A proline sits at the heart of this site, in a loop that offers a binder both a nonpolar ring and exposed backbone. The target is an Lrp/AsnC family transcriptional regulator from Thermococcus sp. MV5, and the binder is an antibody Fv. All structures here are computed, so every effect on binding is a prediction.

Target: MKAILLIWNVKTTVLEKLPFEGSLAYGEYDFIASLEFHSVAELENLKKSLYKLIGIGNFVIYVVRYSKIQPK

Starting design: VH: QVQLVESGGGVVKPGGSLRVSCVVSGFFFSNFAMHWVRQAPGKGLEWVSSISDSGSNKNYAESVKGRFTISRDNAKNSLYLQMNSLRAEDTAVYYCARISIFLGDSDDDSPWGQGTLVTVSS VL: QAVVTQPPSVSGAPGQRVIISCTGSGSDLGDDDFVHWYQQLPGTAPKLLIYGNDDRPSGVPDRFSGSKSGTSASLAITGLQAEDEADYYCQSSKTRYYAVFGGGTKLTVL

A model of the two together, with the target as the first chain:
Amino acid sequence: MKAILLIWNVKTTVLEKLPFEGSLAYGEYDFIASLEFHSVAELENLKKSLYKLIGIGNFVIYVVRYSKIQPK
Amino acid sequence: QVQLVESGGGVVKPGGSLRVSCVVSGFFFSNFAMHWVRQAPGKGLEWVSSISDSGSNKNYAESVKGRFTISRDNAKNSLYLQMNSLRAEDTAVYYCARISIFLGDSDDDSPWGQGTLVTVSS
Amino acid sequence: QAVVTQPPSVSGAPGQRVIISCTGSGSDLGDDDFVHWYQQLPGTAPKLLIYGNDDRPSGVPDRFSGSKSGTSASLAITGLQAEDEADYYCQSSKTRYYAVFGGGTKLTVL
Repeated sequence: MKAILLIWNVKTTVLEKLPFEGSLAYGEYDFIASLEFHSVAELENLKKSLYKLIGIGNFVIYVVRYSKIQPK
Repeated sequence: QVQLVESGGGVVKPGGSLRVSCVVSGFFFSNFAMHWVRQAPGKGLEWVSSISDSGSNKNYAESVKGRFTISRDNAKNSLYLQMNSLRAEDTAVYYCARISIFLGDSDDDSPWGQGTLVTVSS
Repeated sequence: QAVVTQPPSVSGAPGQRVIISCTGSGSDLGDDDFVHWYQQLPGTAPKLLIYGNDDRPSGVPDRFSGSKSGTSASLAITGLQAEDEADYYCQSSKTRYYAVFGGGTKLTVL
């Protein structure tokens, strides 16, 4: 499964220390990353790590819902 | 439980080549930048190389640049270090490492494995 | 290359407190940089002891503590025990791509 991570109110110097690459952004979010998982359990483990490091109120994760929209 | 298992070390002559490998489990390998760290006998830890989670960004210590190539295969949970033009000073135990601020949820969360010994000797 | 410096050795008697320092320049160890600490027992791989300046992994006794102020970080060990005799390394973390290790500190328990 795929997920989108959105982070806000975190210094760029801290974002550069995350173990994955992403995009810095202007707007309501400072950082955007795409992540892949084999299971919900793997996703929940990543959430625990993010919570410890940047706080529960500073990120959100959306699981990409596959539907009828497909890229060419 | 996090596991990192290095292999492929051995004895090689100066100027020779060797490839060391690492197989990981217990964490989201494809989501993590990975590193090689080495320790010469009786010496301290030395960072050698890193690779981004996608494999698109590769970095090297100046002492190995141009001679070593890091790579990964995310489908196989595997990290590699191709070492060419080996020198005596490259003799070390080589550790596959996850050096990340995300470490330490349990005493089973080791940042690296037990290492593989590379000996460069005439 | 970035450099962080540790004393080559420290010693203490059982039950005492010891402090191992890790120092760098502002460019090597700045306000937003994190310091990790590793313990290496003889003949073994290094073990994570402290991460993110001051956090302990579960299973590490609370007599091990870390702190960071300015360009200096410290590992404190209280209630010193014979099994604490080991090499200790600090490591600064500036980005996901680079790590800098101190030269290591040998702790001798008297």

Numbering is sequential along each chain. Binder residues carry VH or VL, and unprefixed residues belong to the target. Each variant is compared with the reference, the best design so far.

## Variant 1

Together, VH D53N, VH N57H and VL D32S are a predicted loss for binding. In the reference, VH D53 hydrogen-bonds to the E21 backbone, VH N57 grazes E21, and VL D32 forms a salt bridge with K11 and a hydrogen bond with T13. The variant cannot be placed reliably, but losing that charge pair is a plausible cost.

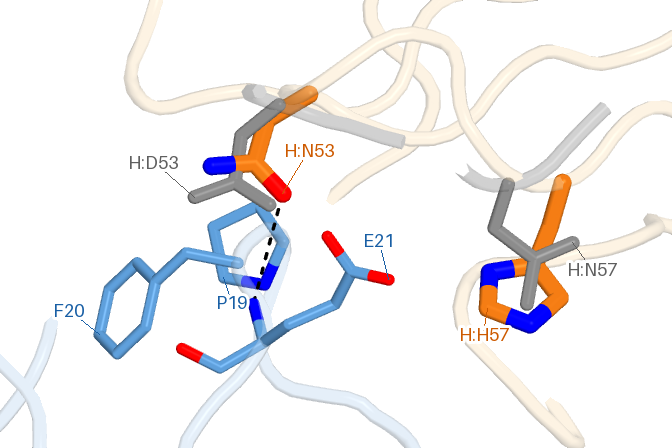
VH D53N and N57H beside P19, F20 and E21, with old side chains gray, new ones orange and target residues blue. These views use one predicted model apiece and draw its polar contacts as dashes; some don't hold up in repeat predictions, and the text doesn't count them.

## Variant 2

VH I101R, VH F102Y and VL Y51L make predicted binding far weaker. VH F102 ordinarily nestles among L18, P19, L46, L50 and L53, with VH I101 against L53, while VL Y51 hydrogen-bonds to K52. No dependable pose emerges. A hydroxyl and a charge may suit this greasy patch poorly, though the swaps cannot be separated.

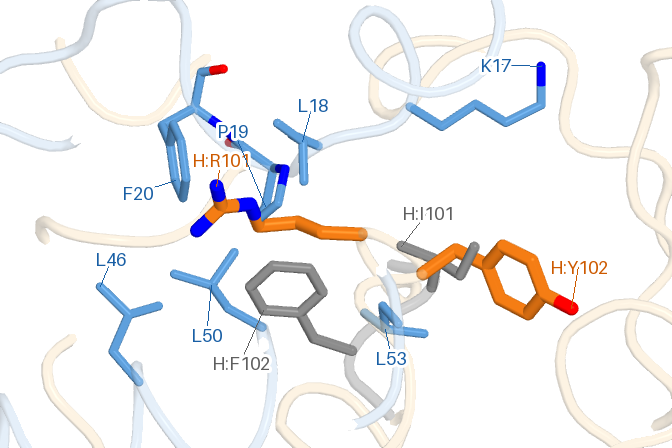
VH F102Y and I101R, laid onto the earlier pose, near L18, P19, L46, L50 and L53.

## Variant 3

With VH F28W, VL K94Q and VL T95W in the binder, predicted affinity falls sharply. Previously, VH F28 rests on F37, VL T95 rests on E16, and the VL K94 backbone bonds to K17. The tryptophans may be too bulky, but the pose is too uncertain to tell.

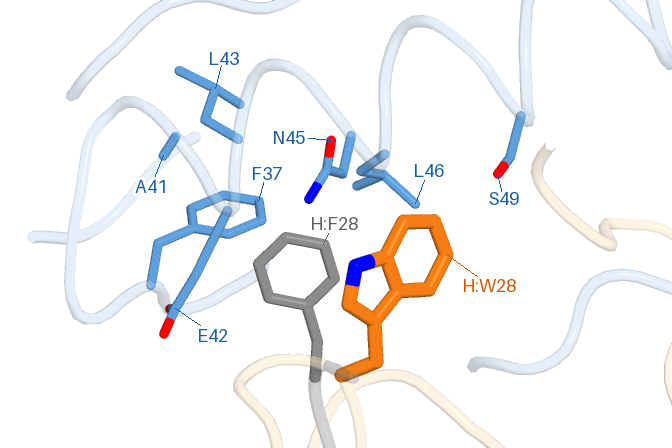
VH F28W, laid onto the earlier pose, near F37, E42 and L46.

## Variant 4

When VH A33V enters the reference, modelled binding improves. Valine keeps alanine's backbone hydrogen bond to P19 and adds packing against the proline, which VH S100 now touches too. The extra methyl groups probably fill a small gap beside the ring. This variant becomes the reference.

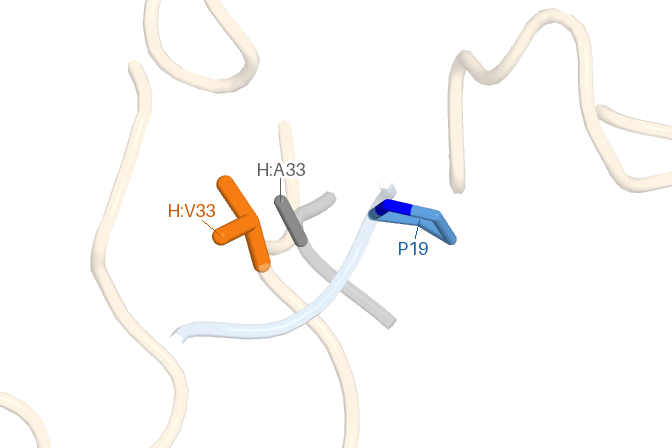
VH A33V beside P19.

## Variant 5

The pair VH I101M and VH G104L looks like a non-event for predicted binding. Methionine gives up isoleucine's contact with L53, while position 104, previously unengaged, bonds to N45 through its backbone. The changes may offset each other, or both may matter little.

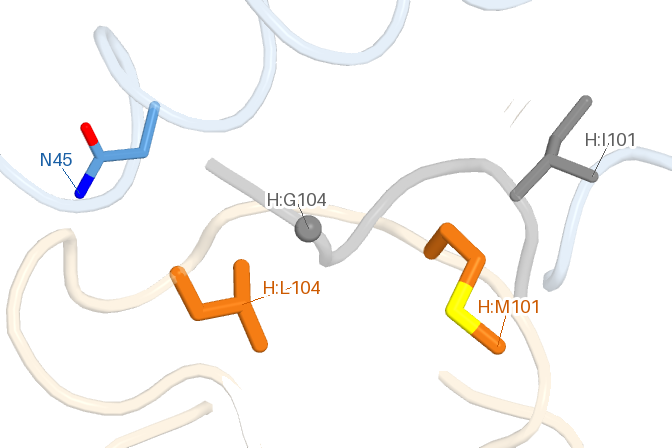
VH I101M and G104L near N45, with the old binder laid onto the new pose.

## Variant 6

VH F32H makes computed binding much weaker. Phenylalanine lies against P19, whereas the smaller, more polar histidine scarcely reaches it. VH I101 also loses L53, and VH F102 loses F20. Aromatic rings pair well with proline, and this one appears to steady its neighbors too.

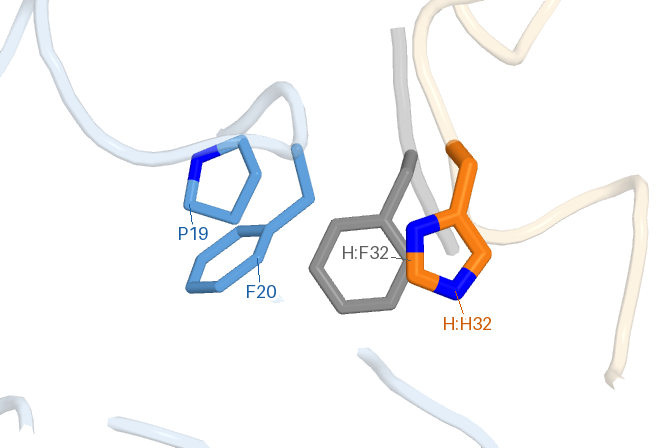
VH F32H beside P19 and F20.

## Variant 7

Put VH S100D, VH I101M and VL S93L into the binder, and predicted affinity rises. VH D100 touches P19 as serine did, VH M101 shifts from L53 to K52, and VL L93 remains at the fringe of K17. VH F102 loses L53. These contacts do not explain the gain, and no single swap can claim it. All three carry forward.

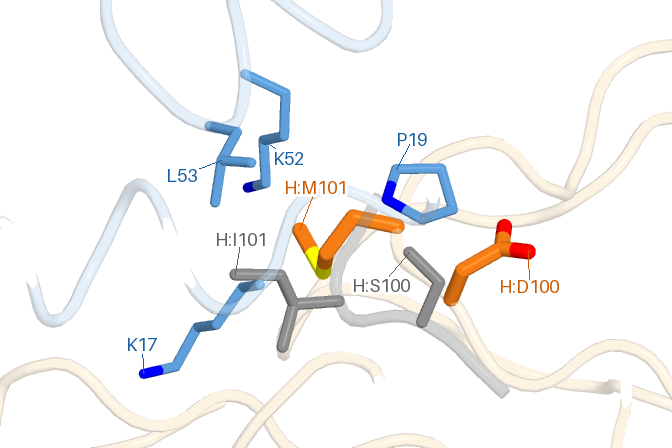
VH I101M and S100D near K17, P19, K52 and L53.

## Variant 8

When VH M101E, VL D32M and VL D33N are introduced, modelled binding declines steeply. The swaps replace the methionine lying on K52 and remove the aspartates that pair with K11 and K17. No trustworthy pose remains. As in variant 1, the result is consistent with the target's lysines favoring acidic partners.

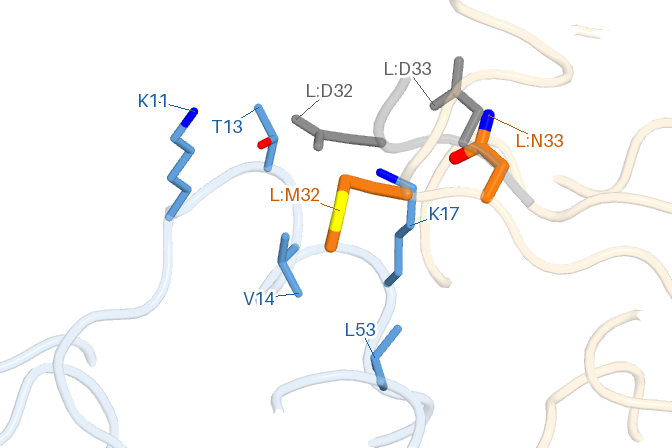
VL D32M and D33N near K11, T13 and K17.

## Variant 9

VH N31Q with VL R96W amounts to a predicted loss. Glutamine preserves asparagine's contact with L35 and its bond to the E36 backbone. Tryptophan holds on to E16 but drops arginine's hydrogen bonds to the backbone of L15, L18 and F20. That looks the likelier cost, despite new bonds from VH S54 and VH S56 to E21.

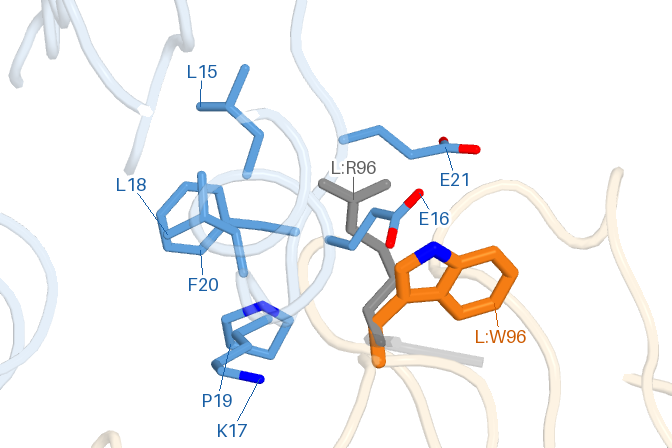
VL R96W beside the target segment from L15 to E21.

## Variant 10

VH F28L and VH D105N leave predicted binding about the same. Leucine covers E36, F37 and H38 as phenylalanine did, suggesting that an aromatic ring is optional here. At VH 105, contact with N45 loosens. The reference stays.

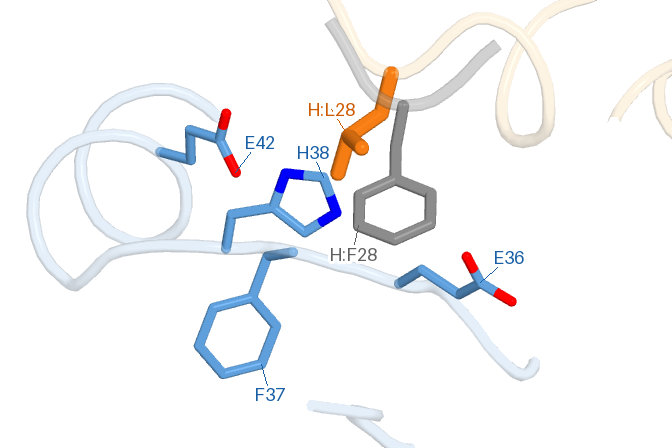
VH F28L against E36, F37, H38 and E42.

## Variant 11

With VH G104L alone, predicted affinity holds. Glycine has no lasting contact, and leucine only brushes N45. The added nonpolar surface apparently finds little to bury itself against.

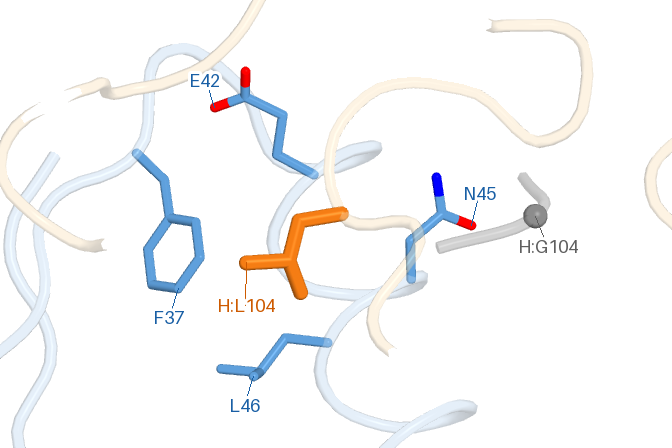
VH G104L near F37, E42, N45 and L46, with the old binder laid onto the new pose.

## Variant 12

When VH F28L and VH F32T enter the reference, computed binding declines. Leucine stays on F37 and H38, trading E36 for E42, but threonine largely loses phenylalanine's hold on P19. Since VH F28L was tolerated in variant 10, suspicion falls on the missing ring at VH 32.

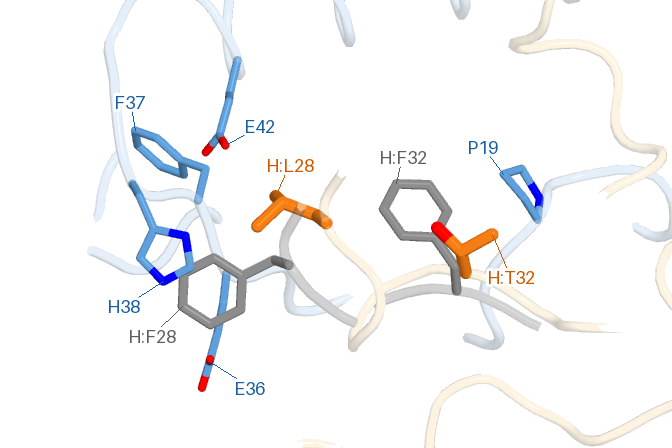
VH F28L and F32T with P19, E36, F37, H38 and E42.

## Variant 13

VH D53S with VL A99I is a predicted gain. Aspartate held a negative charge close to E21. Serine removes that charge while still hydrogen-bonding to the glutamate, and VH S54 now bonds to E21 as well. VH F102 regains L53, although VL D55 loses a salt bridge to K52.

Relief of repulsion is a reasonable explanation. VL 99 makes no steady target contact before or after, but an indirect contribution cannot be excluded. Both swaps join the reference.

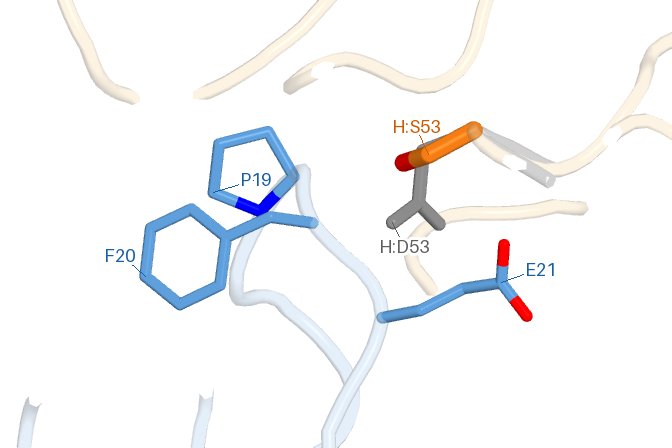
VH D53S beside P19, F20 and E21.

## Variant 14

VL R96W by itself makes predicted binding weaker. Contact with E16 survives, but the bonds to the L15, L18 and F20 backbone disappear again. Arginine's guanidinium can donate to several carbonyls at once, which tryptophan's lone ring NH cannot match. This supports the reading of variant 9.

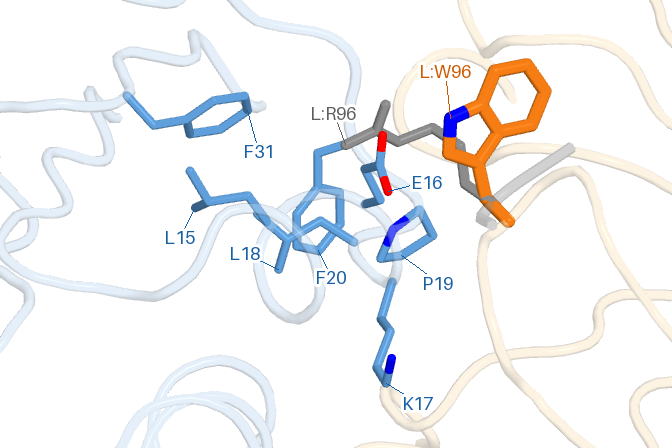
VL R96W near L15, E16, L18, F20 and F31.

## Variant 15

Add VH N31Q, VH I99L and VH G104L, and expected affinity holds. Glutamine keeps the L35 contact and E36 backbone bond, with extra packing on E36. VH 99 stays off the target, and VH L104 reaches E42. Meanwhile VL Y51 loses its bond to K52, so the interface seems to rearrange without net benefit.

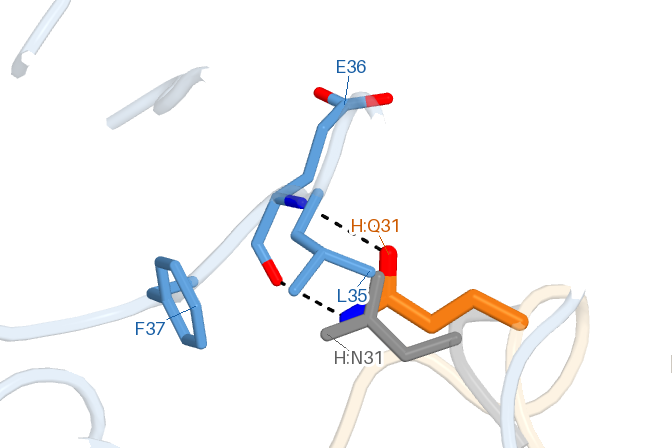
VH N31Q beside L35, E36 and F37.

## Variant 16

When VH V33L is introduced, modelled binding declines markedly. Leucine retains valine's backbone bond and packing with P19, so its own contacts do not explain the drop. VL R96, however, loses its bond to the F20 backbone. The longer side chain may nudge the target loop out of position.

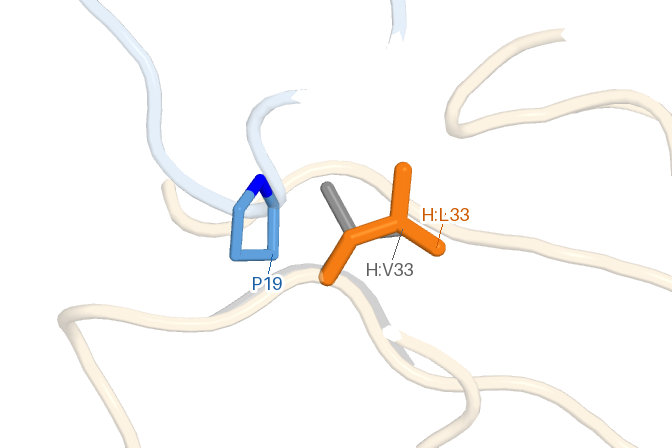
VH V33L beside P19.

## Variant 17

The combination of VH V33L, VH S52Y and VH S53A is a large predicted loss. VH L33 still meets P19 and tyrosine touches E21 as serine did, while alanine keeps only a backbone bond to E21. VL R96 again loses the F20 bond, and VL D32 loses its salt bridge to K11. Given variant 16, the leucine could suffice to explain the result.

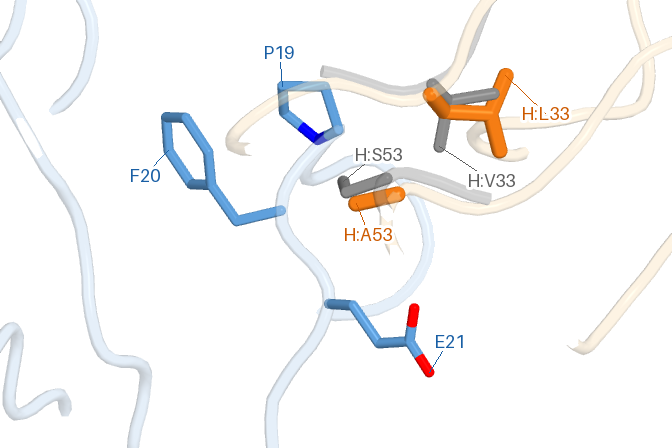
VH S53A and V33L beside P19, F20 and E21.

## What the target favors

The best design is variant 13, carrying VH A33V, D53S, S100D and I101M with VL S93L and A99I. It is predicted to bind far better than the start, with moderate confidence in the modelled interface.

Final design: VH: QVQLVESGGGVVKPGGSLRVSCVVSGFFFSNFVMHWVRQAPGKGLEWVSSISSSGSNKNYAESVKGRFTISRDNAKNSLYLQMNSLRAEDTAVYYCARIDMFLGDSDDDSPWGQGTLVTVSS VL: QAVVTQPPSVSGAPGQRVIISCTGSGSDLGDDDFVHWYQQLPGTAPKLLIYGNDDRPSGVPDRFSGSKSGTSASLAITGLQAEDEADYYCQSLKTRYYIVFGGGTKLTVL

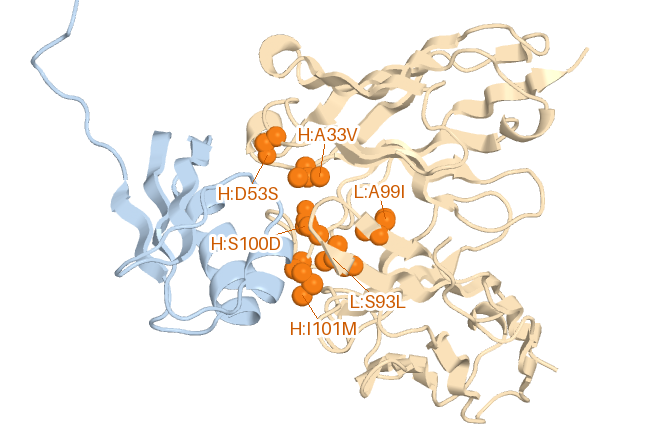
The final complex, with the target pale blue, the binder pale orange and side chains that differ from the start as orange spheres.

The predictions favor a close fit around P19: phenylalanine at VH 32, and valine at VH 33, where alanine seems too small and leucine too long. They also favor arginine at VL 96 to hold the loop's backbone.

With evidence only from combined swaps, they support phenylalanine at VH 102 for the leucine-rich patch, aspartates at VL 32 and VL 33 for K11 and K17, and a small, neutral serine at VH 53 beside E21. VH 28, VH 31 and VH 104 appear more forgiving, though the swaps there bring no evident gain.

The changes to avoid, in these models, are a smaller polar residue at VH 32, extra length at VH 33, tryptophan at VL 96 and, more tentatively, negative charge next to E21 or loss of the acids facing the target's lysines.